A tyrosine on a short loop between two helices is the most distinctive residue on one face of the DUF732 domain-containing protein from Mycobacteroides abscessus, the target of this nanobody design. All structures and outcomes here came from a structure prediction model, and real binding may differ.

The target sequence, possibly one domain of the protein: MIRSITAAVVLALAFSPKAFADALDDQFVEHLRSVGIKVADSHMLVGNTAKTVCQMSQMGYGRAILVGAVQQDYPEYSDQTAGRFVSVAINNYCPS

The starting nanobody: QVQLQESGGGLVQAGGSLRLSCAVSGSTVNKYIMDWYRQAPGKQRELVASLLSRGFTSYADSVKGRFTITRDNAKNTVYLQMNSLKPEDTAVYYCHAGPQLRFRYGDGYQYWGQGTQVTVSS

Residues are numbered sequentially along each chain, and every change was made to the nanobody's running best. At first that was the starting design, which the model could not place reliably on the target.

S58→M + H96→D + L101→R ranked worse. The variant lengthened a CDR2 side chain and put opposite charges into CDR3. Like the start, it had no dependable position on the target, so contacts could not explain the drop.

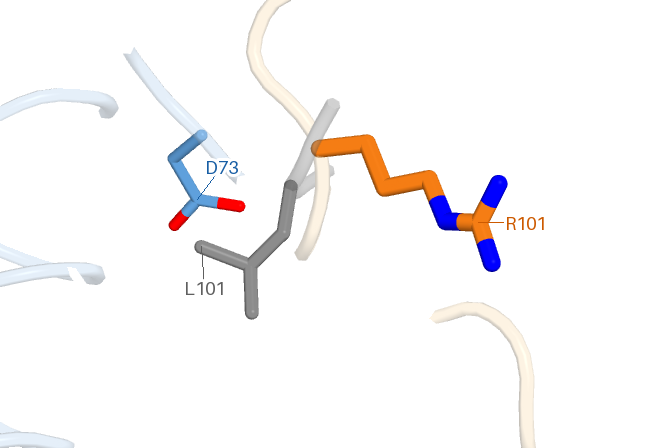
L101→R near target D73, with the old binder overlaid on the new pose; in close-ups the old side chain is gray, the new one orange and target residues blue. In every panel, a dashed line is a polar contact in that particular model; the text follows the consensus of the predictions, so the two can differ.

With L52→W + F56→L + S58→A, predicted affinity was lower. These CDR2 changes added a large ring at one position, removed a ring at another and took away a hydroxyl. No defined interface emerged.

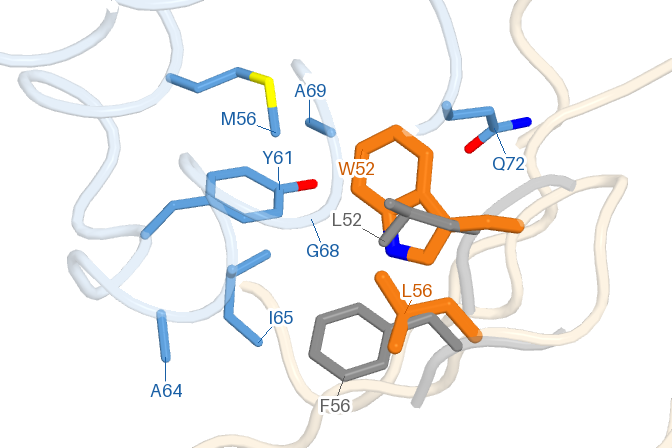
L52→W + F56→L beside target M56, Y61, I65 and Q72.

L52→F + R54→P was expected to hurt. It gave CDR2 an extra aromatic ring and traded a flexible cation for proline, which restricts the backbone. The placement stayed uncertain, leaving the cause open.

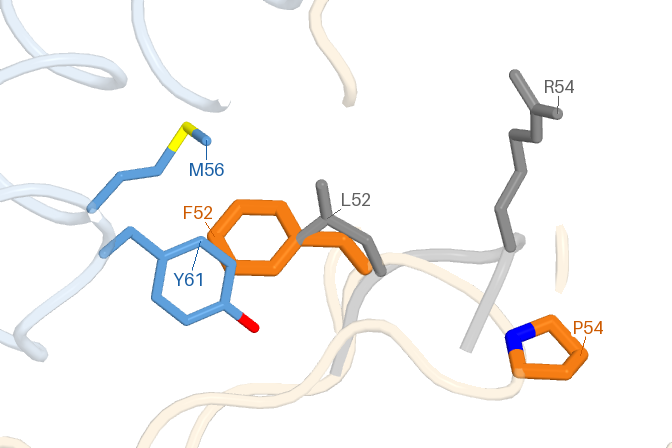
L52→F + R54→P near target M56 and Y61, with the old binder overlaid.

The predicted effect of R54→D + L101→R was negative. A charge was reversed in CDR2 and a hydrophobic CDR3 residue became positive, but neither acquired a reliable partner on the target.

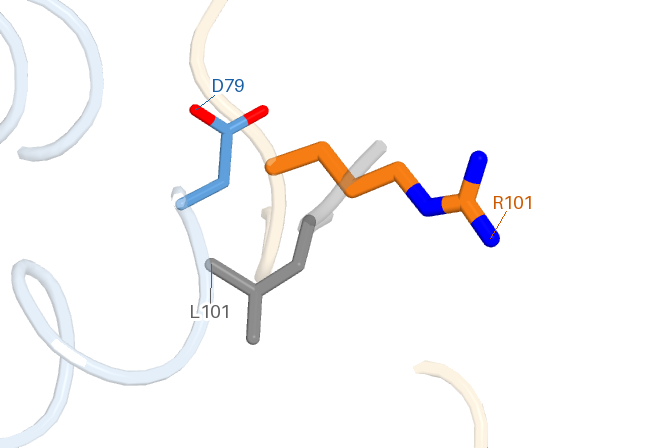
L101→R near target D79, with the old binder overlaid.

For L52→W + Y105→E + Q110→W, predicted affinity decreased. Tryptophans entered CDR2 and CDR3, while a CDR3 ring gave way to an acid. Tryptophan offers a broad surface for burial, yet this combination found no settled fit.

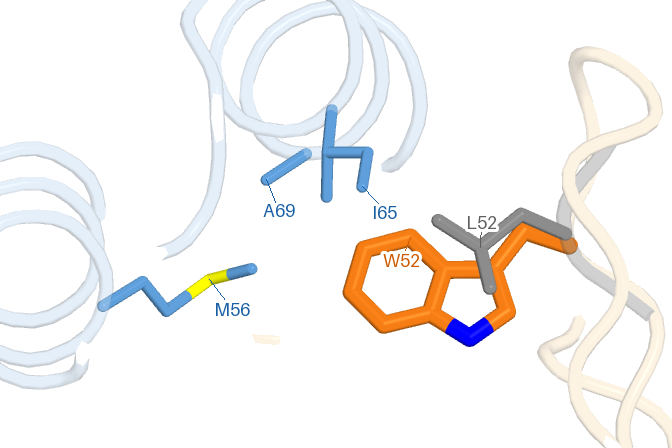
L52→W near target M56, I65 and A69, with the old binder overlaid.

L101→F + Y105→Q ranked about the same as the running best. In effect, an aromatic ring moved from one CDR3 position to another. The binding arrangement remained unresolved, and the running best was kept.

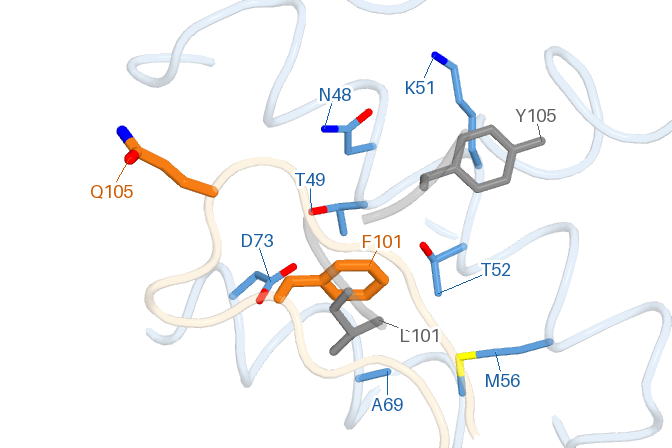
L101→F + Y105→Q beside target N48, T52, M56 and D73.

L52→Y + R54→N gave a lower predicted affinity. Both new CDR2 side chains could form hydrogen bonds, but the model offered no trustworthy complex in which to look for them.

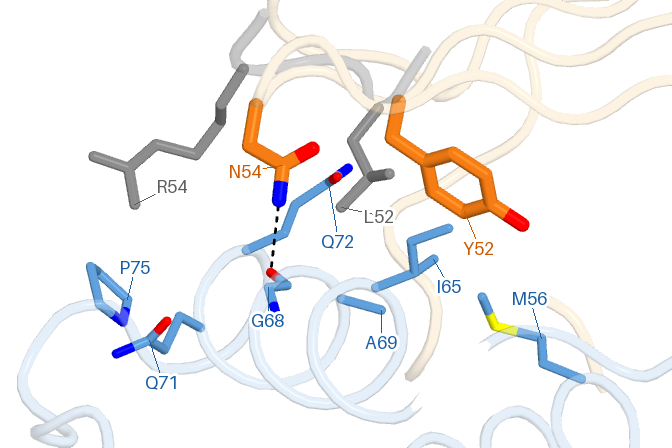
L52→Y + R54→N beside target I65, G68, Q71 and Q72.

S50→D + F56→P + Y105→N ranked worse. CDR2 gained an acid and a proline, and both CDR2 and CDR3 lost an aromatic ring. Less surface was available for packing, though with no firm placement that was only a possible cause.

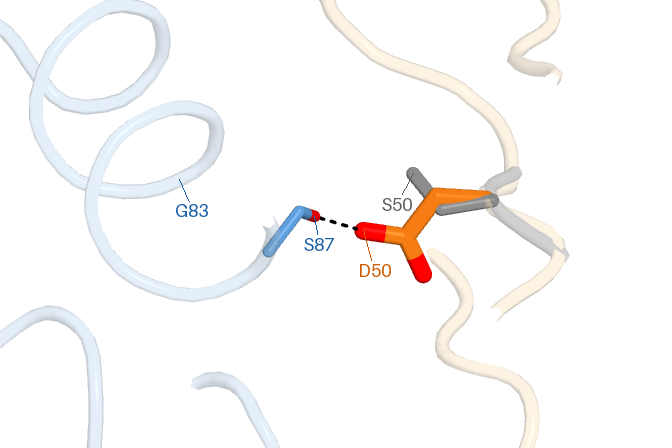
S50→D near target G83 and S87, with the old binder overlaid.

Next, S50→D + L101→P + F103→A had a negative predicted effect. The same CDR2 acid came with a stiffer, less bulky CDR3. There were no dependable contacts to compare.

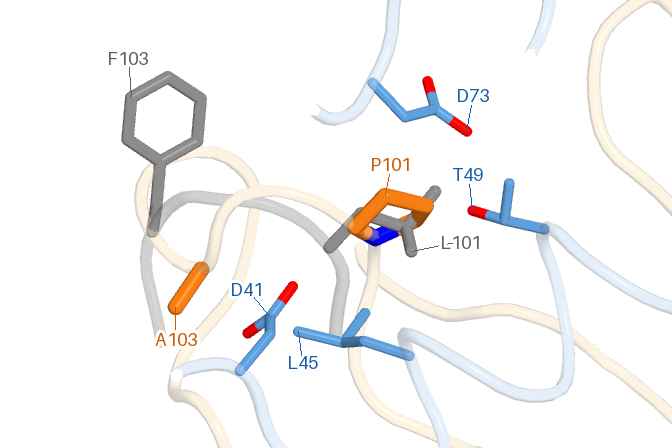
L101→P + F103→A near target D41, L45, T49 and D73, with the old binder overlaid.

Predicted affinity also decreased with S50→D + L101→F + R102→L. Here CDR3 became more hydrophobic and lost a positive charge, without docking convincingly. Aspartate at position 50 had fared poorly each time, but always alongside other changes.

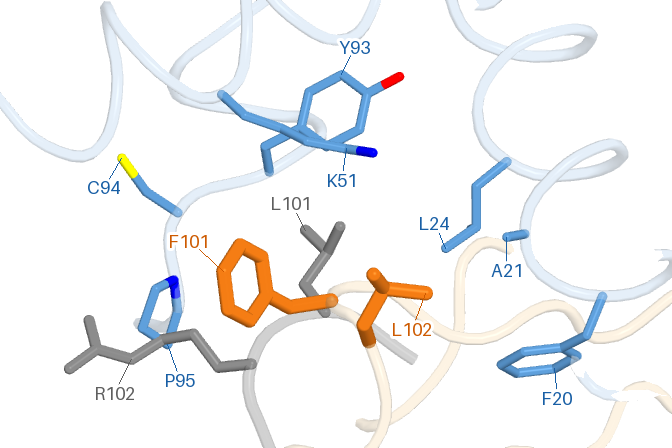
L101→F + R102→L near target F20, L24, K51 and Y93, with the old binder overlaid.

L52→R + R54→I was expected to hurt. The positive charge and the aliphatic side chain in CDR2 roughly traded places. The pose was again too uncertain to say why this mattered.

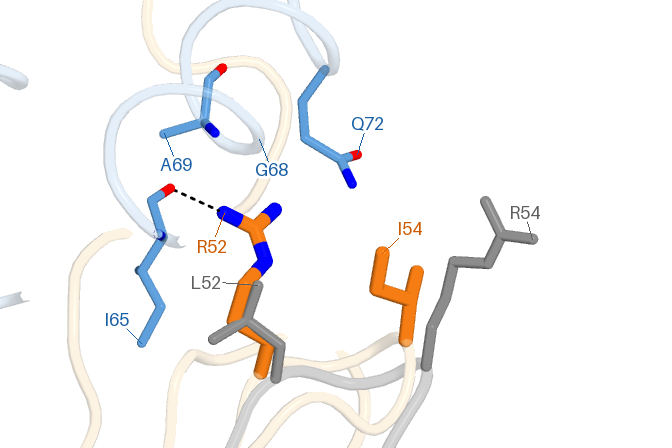
L52→R + R54→I near target I65, G68, A69 and Q72, with the old binder overlaid.

G98→A + P99→I + L101→R ranked worse. Replacing glycine and proline alters the shapes a loop can adopt, so this variant probably affected the CDR3 backbone as well as its charge. It yielded no clear interface.

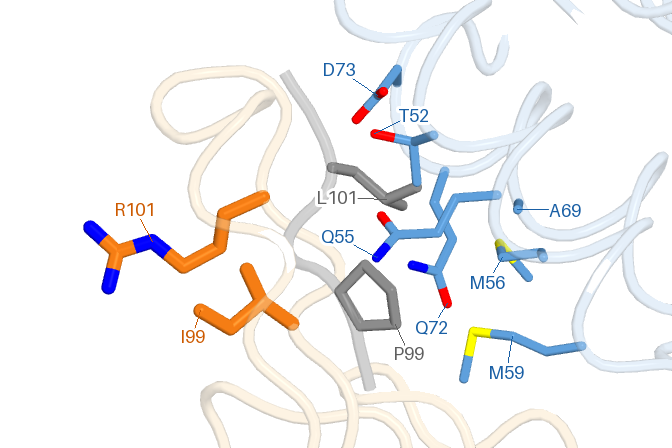
P99→I + L101→R beside target T52, Q55, M56 and D73.

With H96→M + L101→Y + R102→N, predicted affinity was lower. The base of CDR3 became more hydrophobic, and farther along the loop a ring was added and a charge removed. Contacts again gave no explanation, and the starting design remained the running best.

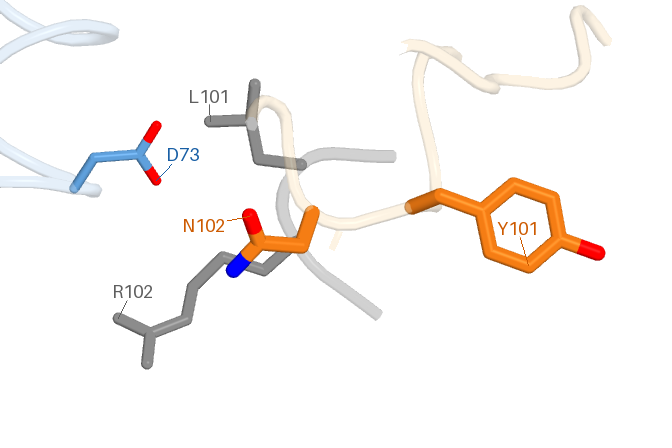
L101→Y + R102→N near target D73, with the old binder overlaid.

For R54→S + R102→K + Y105→W, predicted affinity was far higher. Where there had been no reliable placement, the nanobody now sat in a defined pose. Its K102 formed a salt bridge with target D41, lay against target L45, D73 and Y74, and made a backbone hydrogen bond to D73. Lysine suits such a spot because its carbon chain can rest on nonpolar neighbors while its tip reaches an acid.

The nanobody's W105 spread across target N48, K51 and Q55 on a helix, and its S54 only grazed target Q72. These contacts suggested that the CDR3 changes supplied the grip, although removing the long arginine from CDR2 may also have made room. No variant separated the changes. All were carried forward in the new running best.

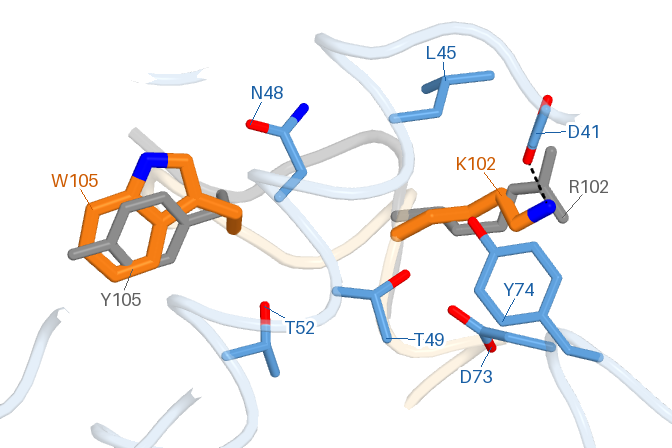
R102→K + Y105→W beside target D41, L45, N48, D73 and Y74.

I33→S + R104→S + W105→Y ranked far worse. Beforehand, the nanobody's I33 in CDR1 had lightly brushed target A69 and Q72, its R104 had rested on target T52, and its W105 had covered part of the same helix. With smaller side chains at all these positions, the model could no longer place the binder reliably. Losing the broad tryptophan ring was a plausible cause, but the other changes could have contributed. The running best stood.

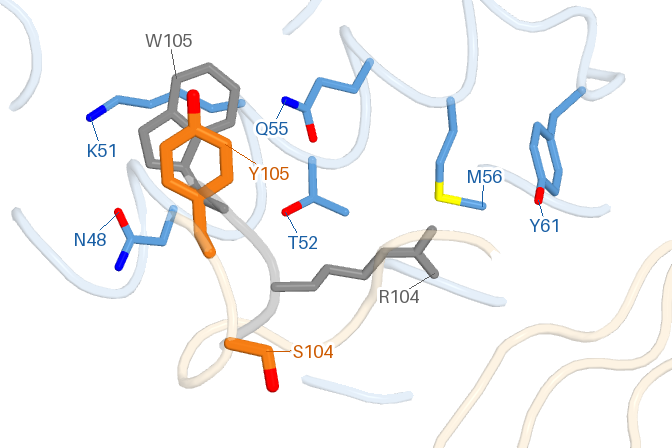
R104→S + W105→Y beside target N48, K51, T52 and Q55.

L52→T + K102→Y brought a large decrease in predicted affinity. The nanobody's L52 had reached target I65, G68 and Q72, whereas the shorter threonine kept only I65. Tyrosine at 102, lacking a positive charge, lost the salt bridge to target D41 and merely skimmed target Q72 and D73.

The pose shifted too. Framework Y37 lost its contact with target M59 and its hydrogen bond to target Y61, the loop tyrosine, while CDR2 residue S50 left target I65. The binder's L101 picked up target Q72, and its F103 met target T52 and A69, apparently without making up the loss. Neither change was kept, and their separate costs were unknown.

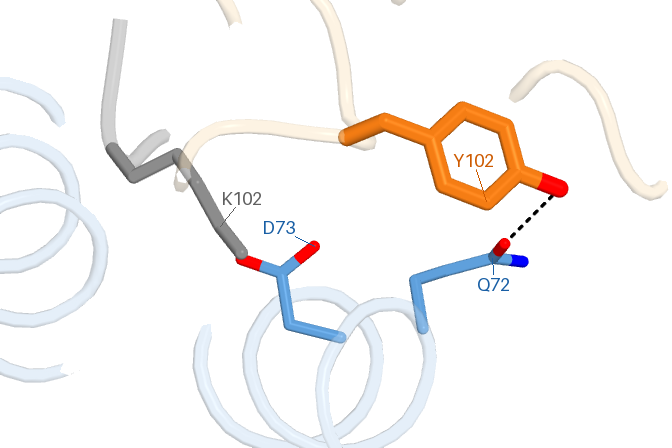
K102→Y near target Q72 and D73, with the old binder overlaid.

With K31→R + R104→G, predicted affinity increased. Position 31 in CDR1 made no lasting target contact with either side chain. In CDR3, R104 had leaned on target T52, which the glycine hardly touched. The gains appeared nearby: binder K102 added a backbone hydrogen bond to target N48, and binder W105 moved off target N48 and K51 onto T52, adding a backbone hydrogen bond to target Q55. Framework Y37 lost its contact with target M59.

Glycine may have given the loop the room or flexibility to settle closer to the helix. That remained an inference, since K31→R came with it and serine at 104 had been part of a much poorer variant. Both changes were carried forward.

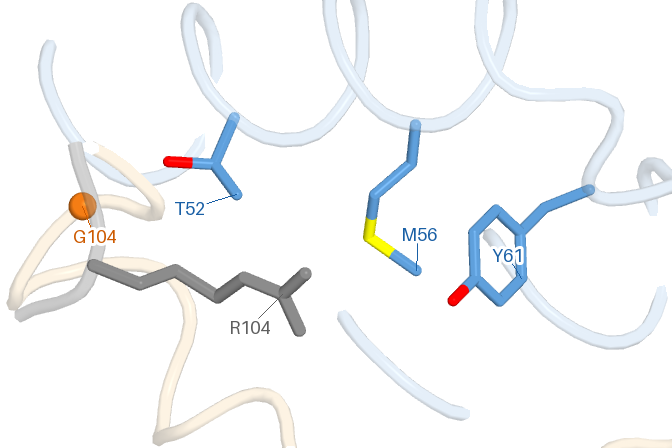
R104→G beside target T52, M56 and Y61.

This last variant was the best overall and ranked far better than the start, with a confidently predicted interface. It carried K31→R + R54→S + R102→K + R104→G + Y105→W.

Its sequence: QVQLQESGGGLVQAGGSLRLSCAVSGSTVNRYIMDWYRQAPGKQRELVASLLSSGFTSYADSVKGRFTITRDNAKNTVYLQMNSLKPEDTAVYYCHAGPQLKFGWGDGYQYWGQGTQVTVSS

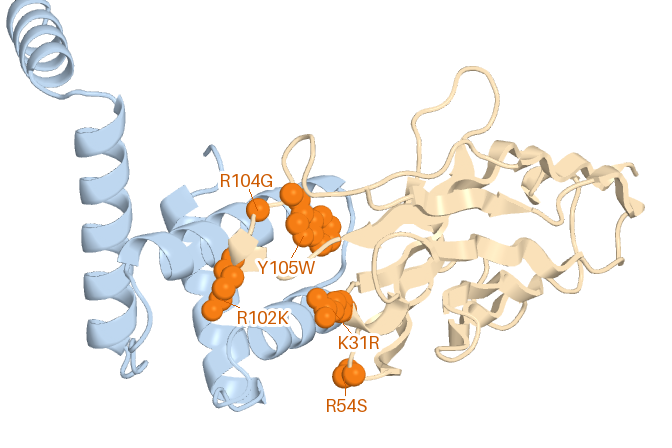
The final complex, with the target pale blue, the binder pale orange and side chains that differ from the start as orange spheres.

For this target, the predictions favored a CDR3 that combined charge, hydrophobic packing and backbone hydrogen bonds. At binder position 102 they favored lysine, paired with target D41 beside L45 and Y74. At 105 they favored a broad tryptophan ring over target T52, M56, M59 and Y61, with glycine just before it. Binder L101 laid an aliphatic side chain against target T49, T52, M56 and A69, with backbone hydrogen bonds to T52 and D73.

Residues kept from the start completed the modelled interface. Binder D35 and Y37 hydrogen-bonded to target Y61, and binder L47 lay against its ring. Around target I65, CDR2 supplied hydrophobic L52 and F56 with small S50 and S58, while binder S53 made a backbone hydrogen bond to target Q72.

The predictions argued against replacing L52, putting an acid at 50 or arginine at 101, and swapping K102 or W105 for tyrosine. Each of those was tried only in combination, so the evidence was stronger for keeping the whole arrangement than for any single position.